# Nanobody recognition of an Enterococcus faecalis protein

The target is a 5-bromo-4-chloroindolyl phosphate hydrolysis family protein from Enterococcus faecalis.

Target sequence: LRRYKKIVKKTYIISYNELTNKSRNLKKIEQVELGVASAKGIFKHLVKYPEAITHFSDFLYHKVPEILRASERFLSIKEDKLSTEEITLATNGILSTIRVLSESITDDYEKLVSEASEEISLSKKLVERKNG

Starting nanobody, numbered sequentially rather than by an antibody scheme: QVQLVESGGGLVQAGGSLRLSCAASGSISSFRRMGWYRQAPGKQRELVAVISPDGGIIYADSVEGRSTISSDNAKNTVYLQLSSLKPEDTAVYYCNAKRLLDPRSPSSGNYWGQGTQVTVSS

Predicted structure:
């Protein structure tokens, strides 16, 4: 069960990355908000420290599935290339949702990185004192 | 404890232009992104434009083609040039910056300016 859940979440992140690469609009969001890069970073941490899953429940079970679904919906609508006002408004709404989710995923990753950076800084100071 | 100070707002006639500035008290290259939001009376705050250090830019649809966001790292300032202004652009414009969370600070890595009023008359 635990192995299955890890495999499923890795597949979701791979799919999110693949969908992002299919569209200039999604690539622009990634350039600014870094959601794919951040999701990969969180996943790597959870592989190394599976016990941290409880601290990333919202990321795993809500944010990642939601951004994947929103990305899929955006690409499906874009394939029609119809340019009515209603389709344009729907597409812009979906892109706004993807940007907000990408931002939120990156906020989660930056909190993780900030905590790890503090631990590394302390370890470096201890090594430098011993060598000094 | 980054401070963001907006300037350049004011009263302008429809069709006119304004350049908004956001000066930061620290290096803007250390933020993962900076940008502009606006809030009209009775409306929710909405995105206008954001820029990342590597030059990534997102504009809201309502201002795309009529706005330019840019940065000057030497002056630690982000600019928003608005042109072809319409009465519906009337709002308080807020500068925003996001950076990595600092464990030594209780505040988030999300900083807001006090806002600058832009009023577009018909």
């Amino acid at each position: 069960l635990r192995r299955y859940k890890k495999i499923v979440k890795k597949t979701y992140i791979i799919s999110y990355n693949e969908l992002t690469n299919k569209s200039r609009n999604l690539k622009k969001i990634e350039q600014v908000e870094l959601g794919v890069a951040s999701a990969k970073g969180i996943f790597k941490h959870l592989v190394k420290y599976p016990e941290a899953i409880t601290h990333f429940s919202d990321f795993l079970y809500h944010k990642v599935p939601e951004i994947l679904r929103a990305s899929e919906r955006f690409l499906s609508i874009k394939e029609d290339k119809l340019s009515t006002e209603e389709i344009t408004l729907a597409t812009n709404g979906i892109l706004s949702t993807i940007r907000v989710l990408s931002e939120s995923i990156t906020d989660d990753y930056e909190k993780l990185v900030s905590e790890a950076s503090e631990e590394i800084s302390l370890s470096k100071k201890l090594v430098e004192r011993k060598n000094g | 404890q980054v401070q963001l100070v907006e300037s350049g707002g004011g009263l302008v006639q429809a069709g006119g232009s304004l350049r908004l500035s956001c000066a930061a008290s620290g290096s803007i290259s250390s933020f993962r992104r900076m940008g502009w939001y606006r809030q009209a009376p009775g409306k929710q705050r909405e995105l206008v434009a954001v820029i990342s250090p590597d030059g990534g830019i997102i504009y809201a649809d309502s201002v795309e083609g009529r706005s330019t966001i840019s940065s000057d790292n030497a002056k630690n300032t982000v600019y928003l040039q608005l042109s072809s202004l319409k009465p519906e652009d009337t709002a308080v414009y807020y500068c925003n910056a996001k950076r990595l969370l600092d464990p030594r600070s209780p505040s988030s890595g999300n900083y807001w300016g006090q806002g600058t009023q832009v009023t577009v008359s018909s």

All structures and binding outcomes described here are computational predictions, and none has been measured.

## The edges of CDR2 and CDR3

The first candidate combines G55→I in the binder's CDR2 with D102→S in CDR3, and predicted affinity is essentially unchanged. G55 only grazes target Q31, whereas I55 rests against target L34. D102 has no stable partner, and S102 just reaches target K111 and S114. The pose shifts, gaining contacts around target R24, K28 and Q31 while losing others at E33 and R99, so the effects may cancel. The starting design remains the parent sequence, on which the next candidate is built.

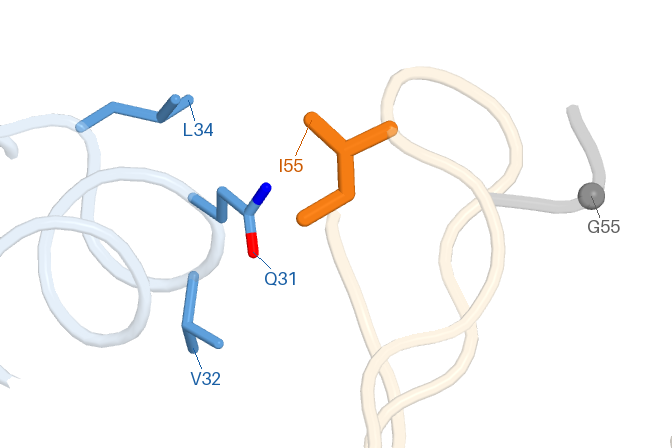
G55→I beside target Q31, V32 and L34, with the old binder laid onto the new pose, the old side chain gray, the new one orange and target residues blue. Only one of the repeated predictions is pictured each time, with dashes for its possible hydrogen bonds; the description keeps to bonds found in a majority of the models.

With D102→T alone, predicted affinity holds level. Threonine brushes target V113, where aspartate made no lasting contact, but neither this nor the removal of a negative charge brings a clear benefit. The substitution is not kept.

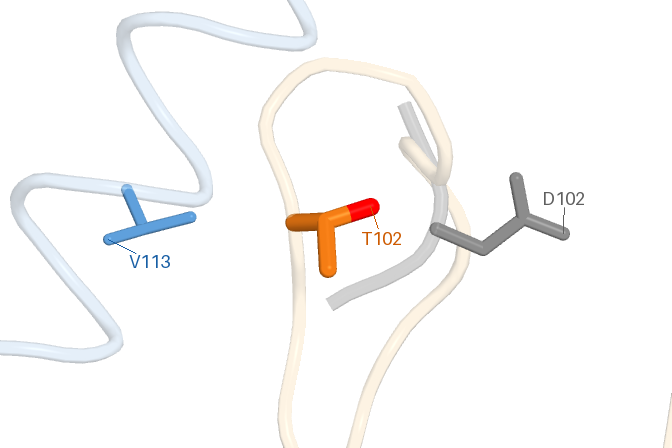
D102→T near target V113, with the old binder laid onto the new pose.

Next door, L101→S makes predicted affinity fall sharply. Leucine touches target K111 and S114 only lightly, yet the serine candidate cannot be placed reliably on the target. Those faint contacts do not explain so large a loss; leucine may help shape CDR3, and it stays.

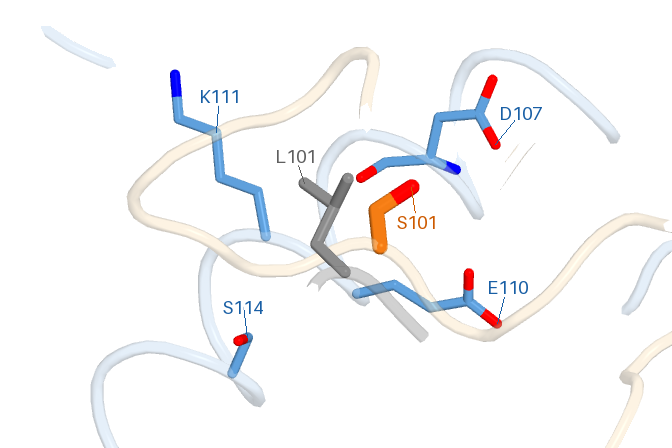
L101→S laid onto the parent's pose, near target D107, E110, K111 and S114.

## CDR1 and CDR3 at the acidic surface

The CDR1 substitution R33→K raises predicted affinity. Lysine does what arginine did: it lies against target V32 and E33, forms salt bridges with E33 and E103, and sits near the like charge of target R99. Its smaller charged group might fit this mixed environment more easily, but the contacts do not account for the gain. This candidate becomes the parent sequence.

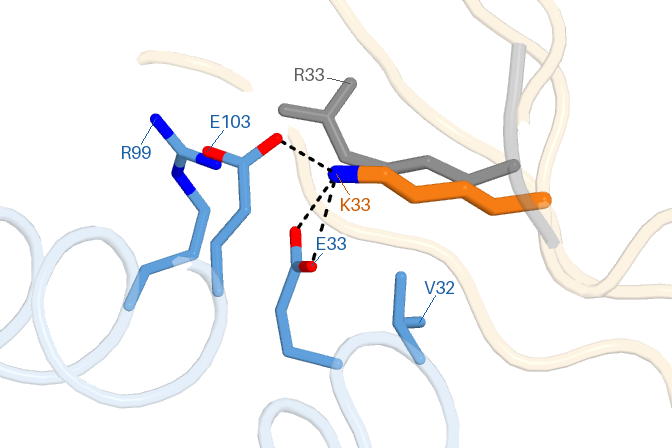
R33→K among target V32, E33, R99 and E103.

Predicted affinity stays about the same with L100→I in CDR3. Leucine leans on target E110, while isoleucine, which branches closer to the backbone, finds no steady partner. That packing therefore seems to contribute little. The parent keeps L100.

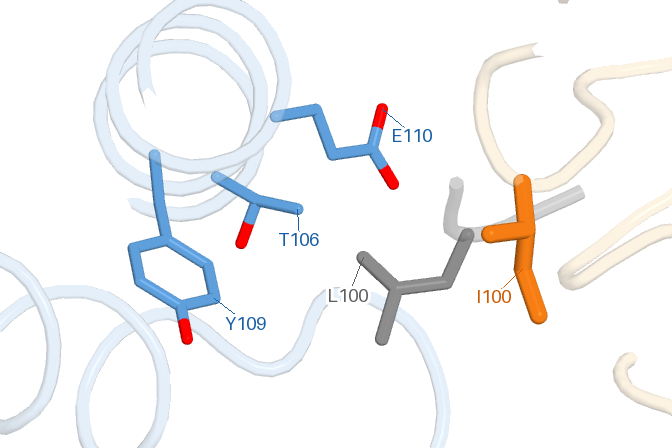
L100→I near target T106, Y109 and E110.

## CDR2 and the surface around target K28 and R99

When I58→D in CDR2 is paired with D102→T, predicted affinity rises. I58 packs against target I29, V32 and R99; D58 lies against K28 and I29 and forms a salt bridge with R99. T102 settles on target S114, where D102 in this parent only skims V113 and S117.

The pose also moves. Binder R32 gives up its salt bridge to target E33, gaining a hydrogen bond to the backbone of target E103 and packing against E110. Binder D61 gains a hydrogen bond to target N25, binder D54 leaves target Q31, and binder K33 is no longer close to the positive charge of R99. An acid suits the basic surroundings of position 58, and D102→T was neutral earlier, so D58 is the likelier cause, although this candidate cannot separate the two. Both substitutions enter the parent sequence.

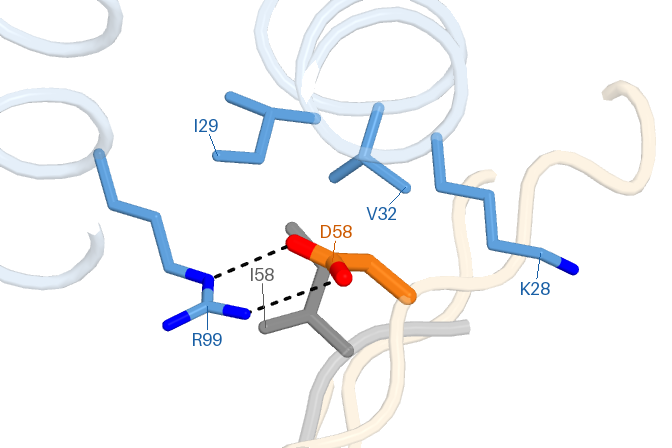
I58→D beside target K28, I29, V32 and R99.

Combining V50→I with D58→N, both in CDR2, lowers predicted affinity. Either residue at position 50 rests on target V32. N58 packs against target K28 and hydrogen-bonds to its backbone, but the salt bridge to R99 is gone, as is the bond from binder D61 to target N25. The missing charge is a plausible cause, though the bulkier I50 may contribute. Neither substitution is kept.

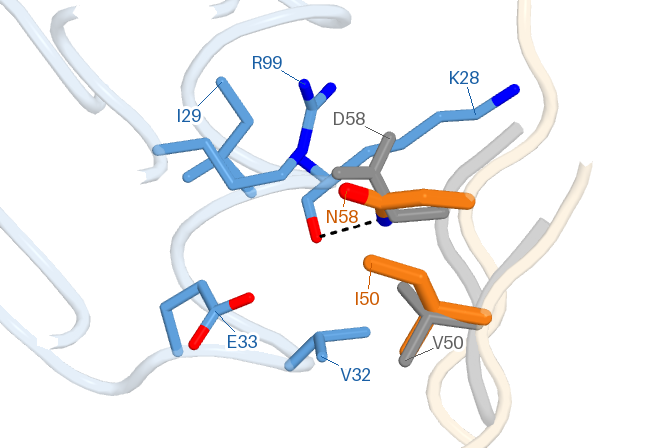
D58→N and V50→I with target K28, I29, V32, E33 and R99.

G56→S, in the same loop, leaves predicted affinity much as it was. Glycine hardly reaches target Q31 and V32, while serine packs against Q31, and binder N110 gains a hydrogen bond to target E103. The added contacts bring no evident advantage, and G56 stays.

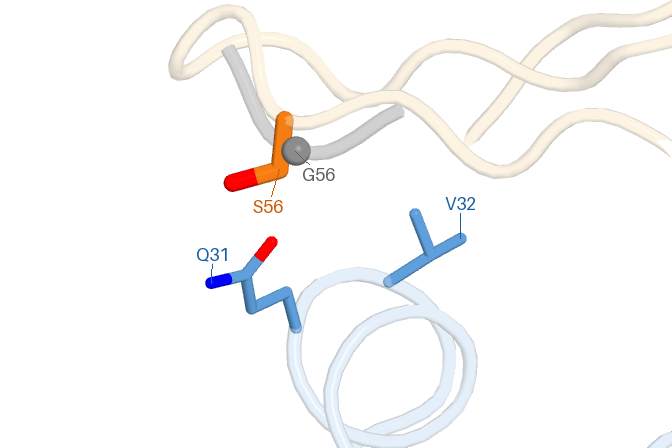
G56→S next to target Q31 and V32.

## The charged center of the interface

Predicted affinity falls steeply with K33→Y in CDR1. Lysine bridges target E33 and E103, whereas the tyrosine candidate has no dependable binding pose. A bulky, neutral ring is probably a poor replacement for a cation between these carboxylates. The parent sequence is unchanged.

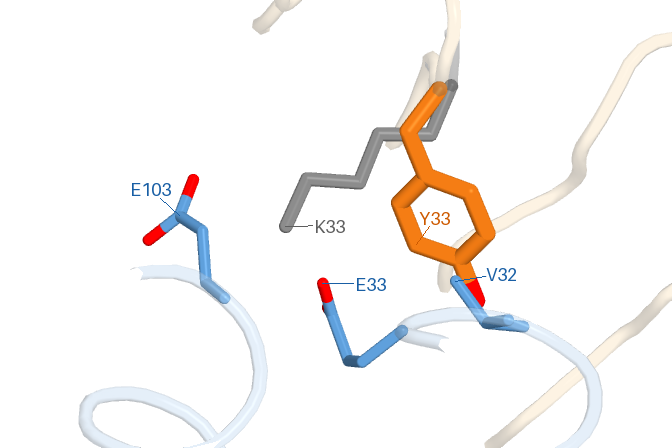
K33→Y laid onto the parent's pose, beside target V32, E33 and E103.

The reversal K33→R makes little difference to predicted affinity. Arginine preserves the packing on target V32 and E33 and the salt bridges to E33 and E103, while binder N110 picks up a hydrogen bond to target E103. Lysine's earlier advantage thus appears to depend on the surrounding sequence or pose. Either cation serves here, and K33 is retained.

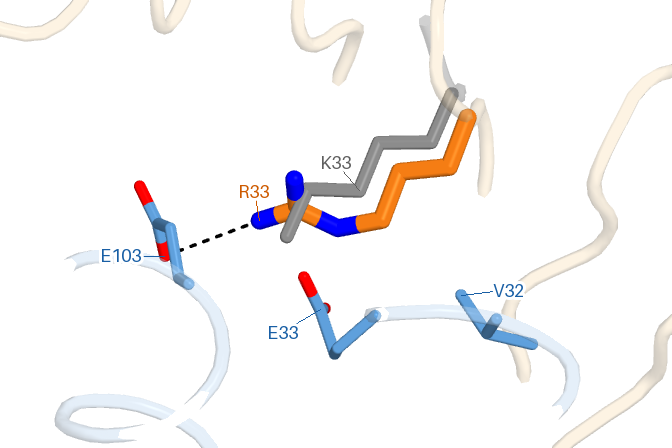
K33→R with target V32, E33 and E103.

At the neighboring position, R32→K causes a large fall in predicted affinity. Lysine keeps the salt bridges to target D107 and E110, but lacks arginine's packing on target T106 and its hydrogen bond to the E103 backbone. The backbone of binder L101 also loses its hydrogen bond to target E110. Charge alone seems insufficient: arginine's broad guanidinium group can donate hydrogen bonds in several directions while packing against a helix. R32 stays.

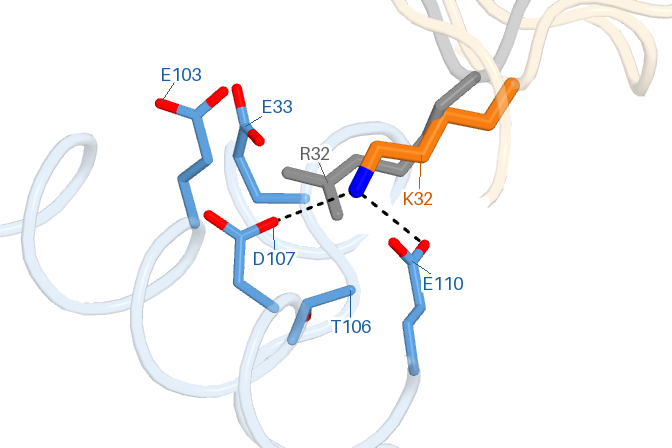
R32→K near target E33, E103, T106, D107 and E110.

With K98→Y at the start of CDR3, predicted affinity drops far below that of the parent sequence. K98 lies along target E103 and forms salt bridges with E103 and D107; with tyrosine, no trustworthy pose emerges. Losing the positive charge and adding a rigid ring could each be responsible. The candidate is set aside.

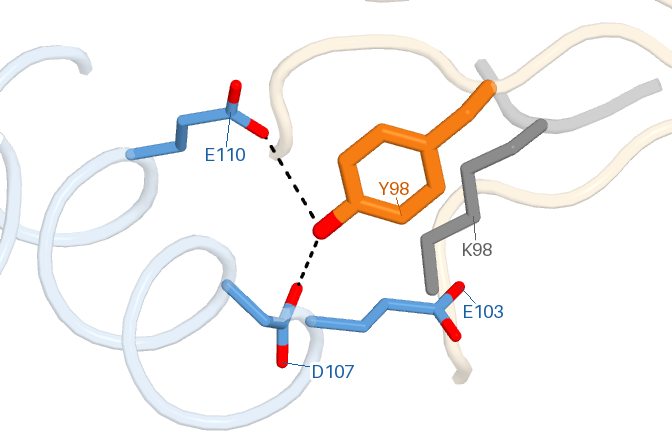
K98→Y laid onto the parent's pose, near target E103, D107 and E110.

Back in CDR2, D58→M lowers predicted affinity. Methionine packs against target I29 and R99 but cannot replace aspartate's salt bridge. Binder K33 again sits near the like charge of R99 and loses its packing on target V32. In the binder's framework, D61 loses its hydrogen bond to target N25, and E64 its salt bridge to target R24. This single substitution shows that D58 matters in the model, probably through both charge pairing and its influence on the pose. Aspartate remains.

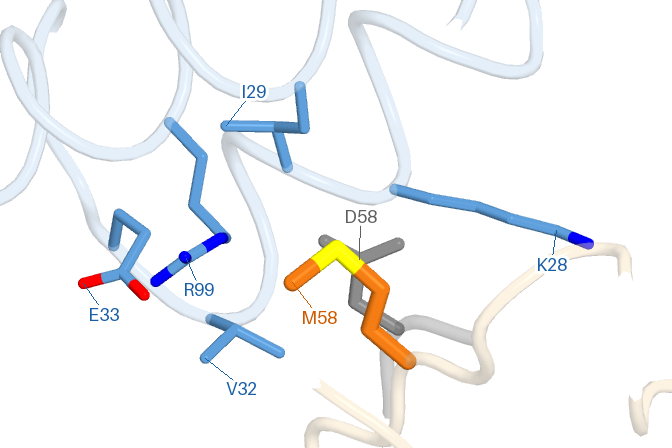
D58→M among target K28, I29, V32, E33 and R99.

For K98→R in CDR3, predicted affinity falls sharply. Arginine reproduces lysine's packing on target E103 and its salt bridges to E103 and D107, although binder R32 loses its hydrogen bond to the E103 backbone. The contacts hardly explain a loss of this size. Since tyrosine also fares badly, the site may lack room for a group broader than lysine's tip, and the parent keeps K98.

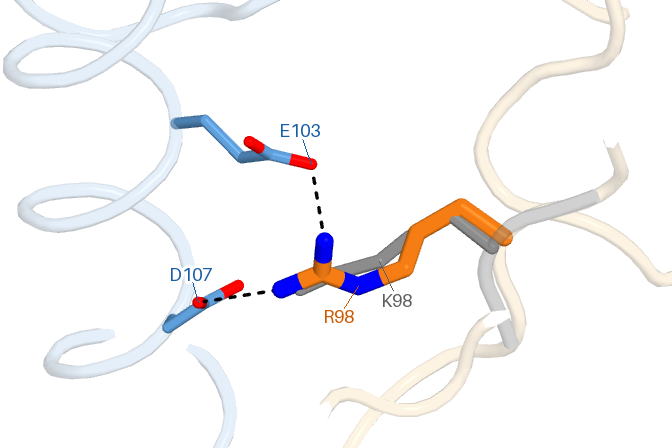
K98→R beside target E103 and D107.

The CDR2 pair D58→S and Y59→F brings a fall in predicted affinity. Serine offers target R99 a hydrogen bond in place of the salt bridge and no longer packs against target K28 and I29. Position 59 merely grazes R99 with either ring, while binder P103 gains contact with target E118. The result fits a preference for a negative charge at position 58, though an effect of F59 cannot be excluded. Neither substitution is carried forward.

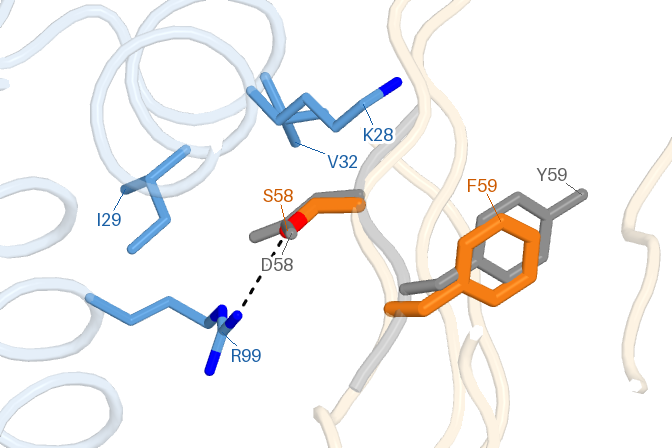
D58→S and Y59→F with target K28, I29, V32 and R99.

## CDR3 along the target helix, and the CDR2 rim

Predicted affinity rises with P103→H in CDR3. Proline rests against target K111 and E115; histidine keeps this packing and extends it to E118. It also hydrogen-bonds to target S114 and E118 and to the backbone of E115, while its own backbone bonds to S114. Histidine supplies a polar ring and a backbone NH, both absent in proline, which probably suits this polar stretch of helix. The candidate becomes the parent sequence.

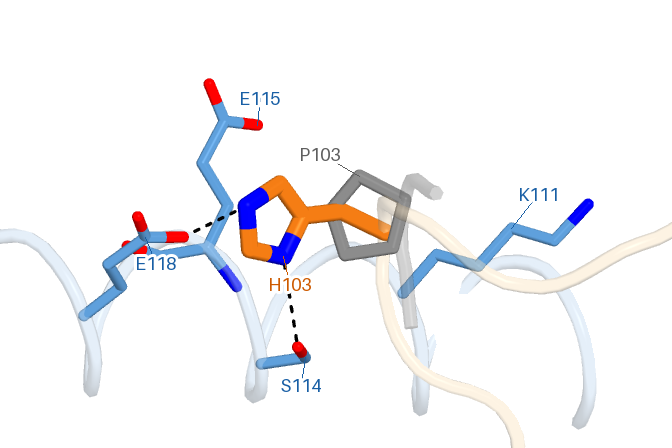
P103→H alongside target K111, S114, E115 and E118.

Together, Y59→L in CDR2 and L101→P in CDR3 lower predicted affinity. Position 59 remains peripheral, with leucine just reaching target K28 and R99. P101 still packs against target D107 and K111 and adds E110, but the backbone hydrogen bond from L101 to E110 disappears, consistent with proline's lack of an NH. Binder R32 trades its salt bridges with target D107 and E110 for one with E33 and a hydrogen bond to the V32 backbone. Proline is the likelier source of the loss, though it is not tested alone. Both substitutions are dropped.

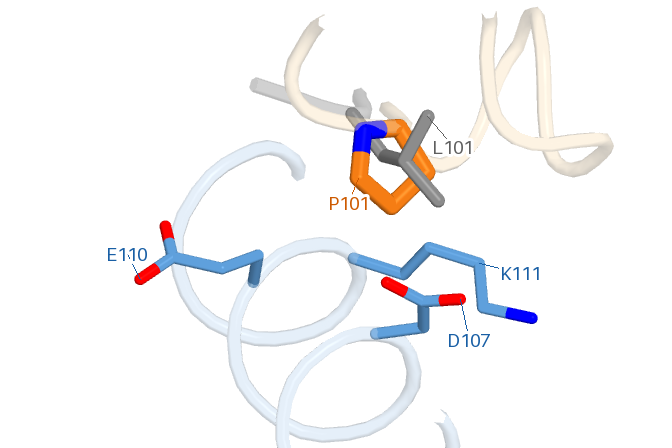
L101→P beside target D107, E110 and K111.

G56→Q in CDR2 produces no appreciable change in predicted affinity. Glutamine packs against target Q31, where glycine only brushes Q31 and V32. As with serine, the position seems to accept a side chain without benefiting from it, and the parent sequence stands.

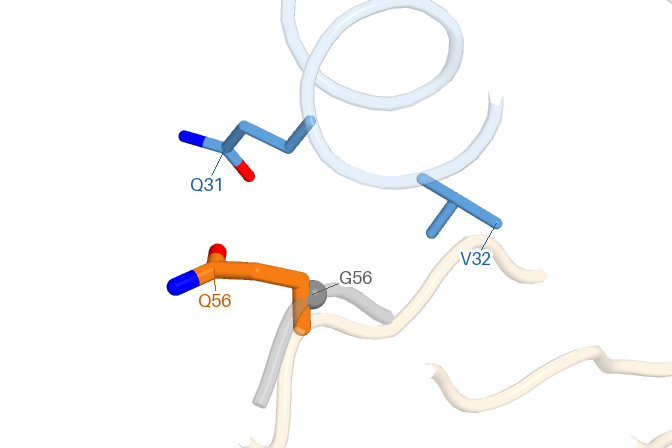
G56→Q next to target Q31 and V32.

## The interface as a whole

The best design carries R33→K, I58→D, D102→T and P103→H. Its predicted affinity is far above that of the starting nanobody, and its interface is modelled with confidence.

Final sequence: QVQLVESGGGLVQAGGSLRLSCAASGSISSFRKMGWYRQAPGKQRELVAVISPDGGIDYADSVEGRSTISSDNAKNTVYLQLSSLKPEDTAVYYCNAKRLLTHRSPSSGNYWGQGTQVTVSS

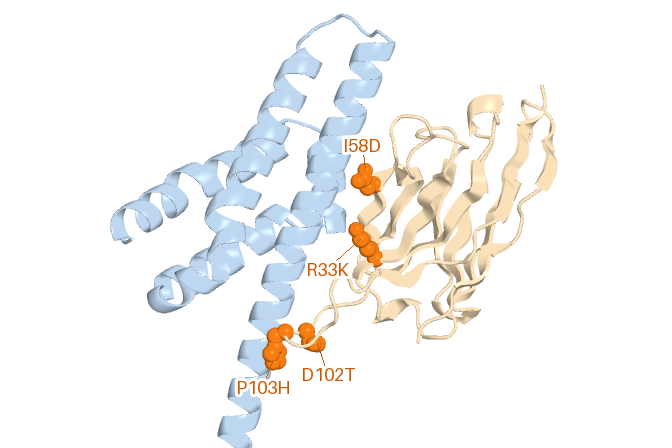
The whole final complex, with the target pale blue, the binder pale orange and the side chains that differ from the start shown as orange spheres.

The predictions favor a binder that meets the target's acidic surface with cations of particular shapes. Binder position 32 prefers arginine, which pairs with target D107 and E110 and also reaches the E103 backbone. Position 98 prefers lysine against target E103 and D107, while position 33 accepts either cation between target E33 and E103. The basic patch calls for the opposite charge, with binder D58 facing target R99 and framework E64 pairing with target R24 and K28. In CDR3, the predictions favor leucine at 101, with its backbone free to bond to target E110, and histidine at 103 to hydrogen-bond with target S114, E115 and E118.

They argue against tyrosine at binder positions 33 and 98, exchanging arginine and lysine at 32 or 98, removing the charge at 58, and placing serine, or probably proline, at 101. Extra packing around target Q31 and L34 appears to be tolerated, but adds no clear predicted affinity.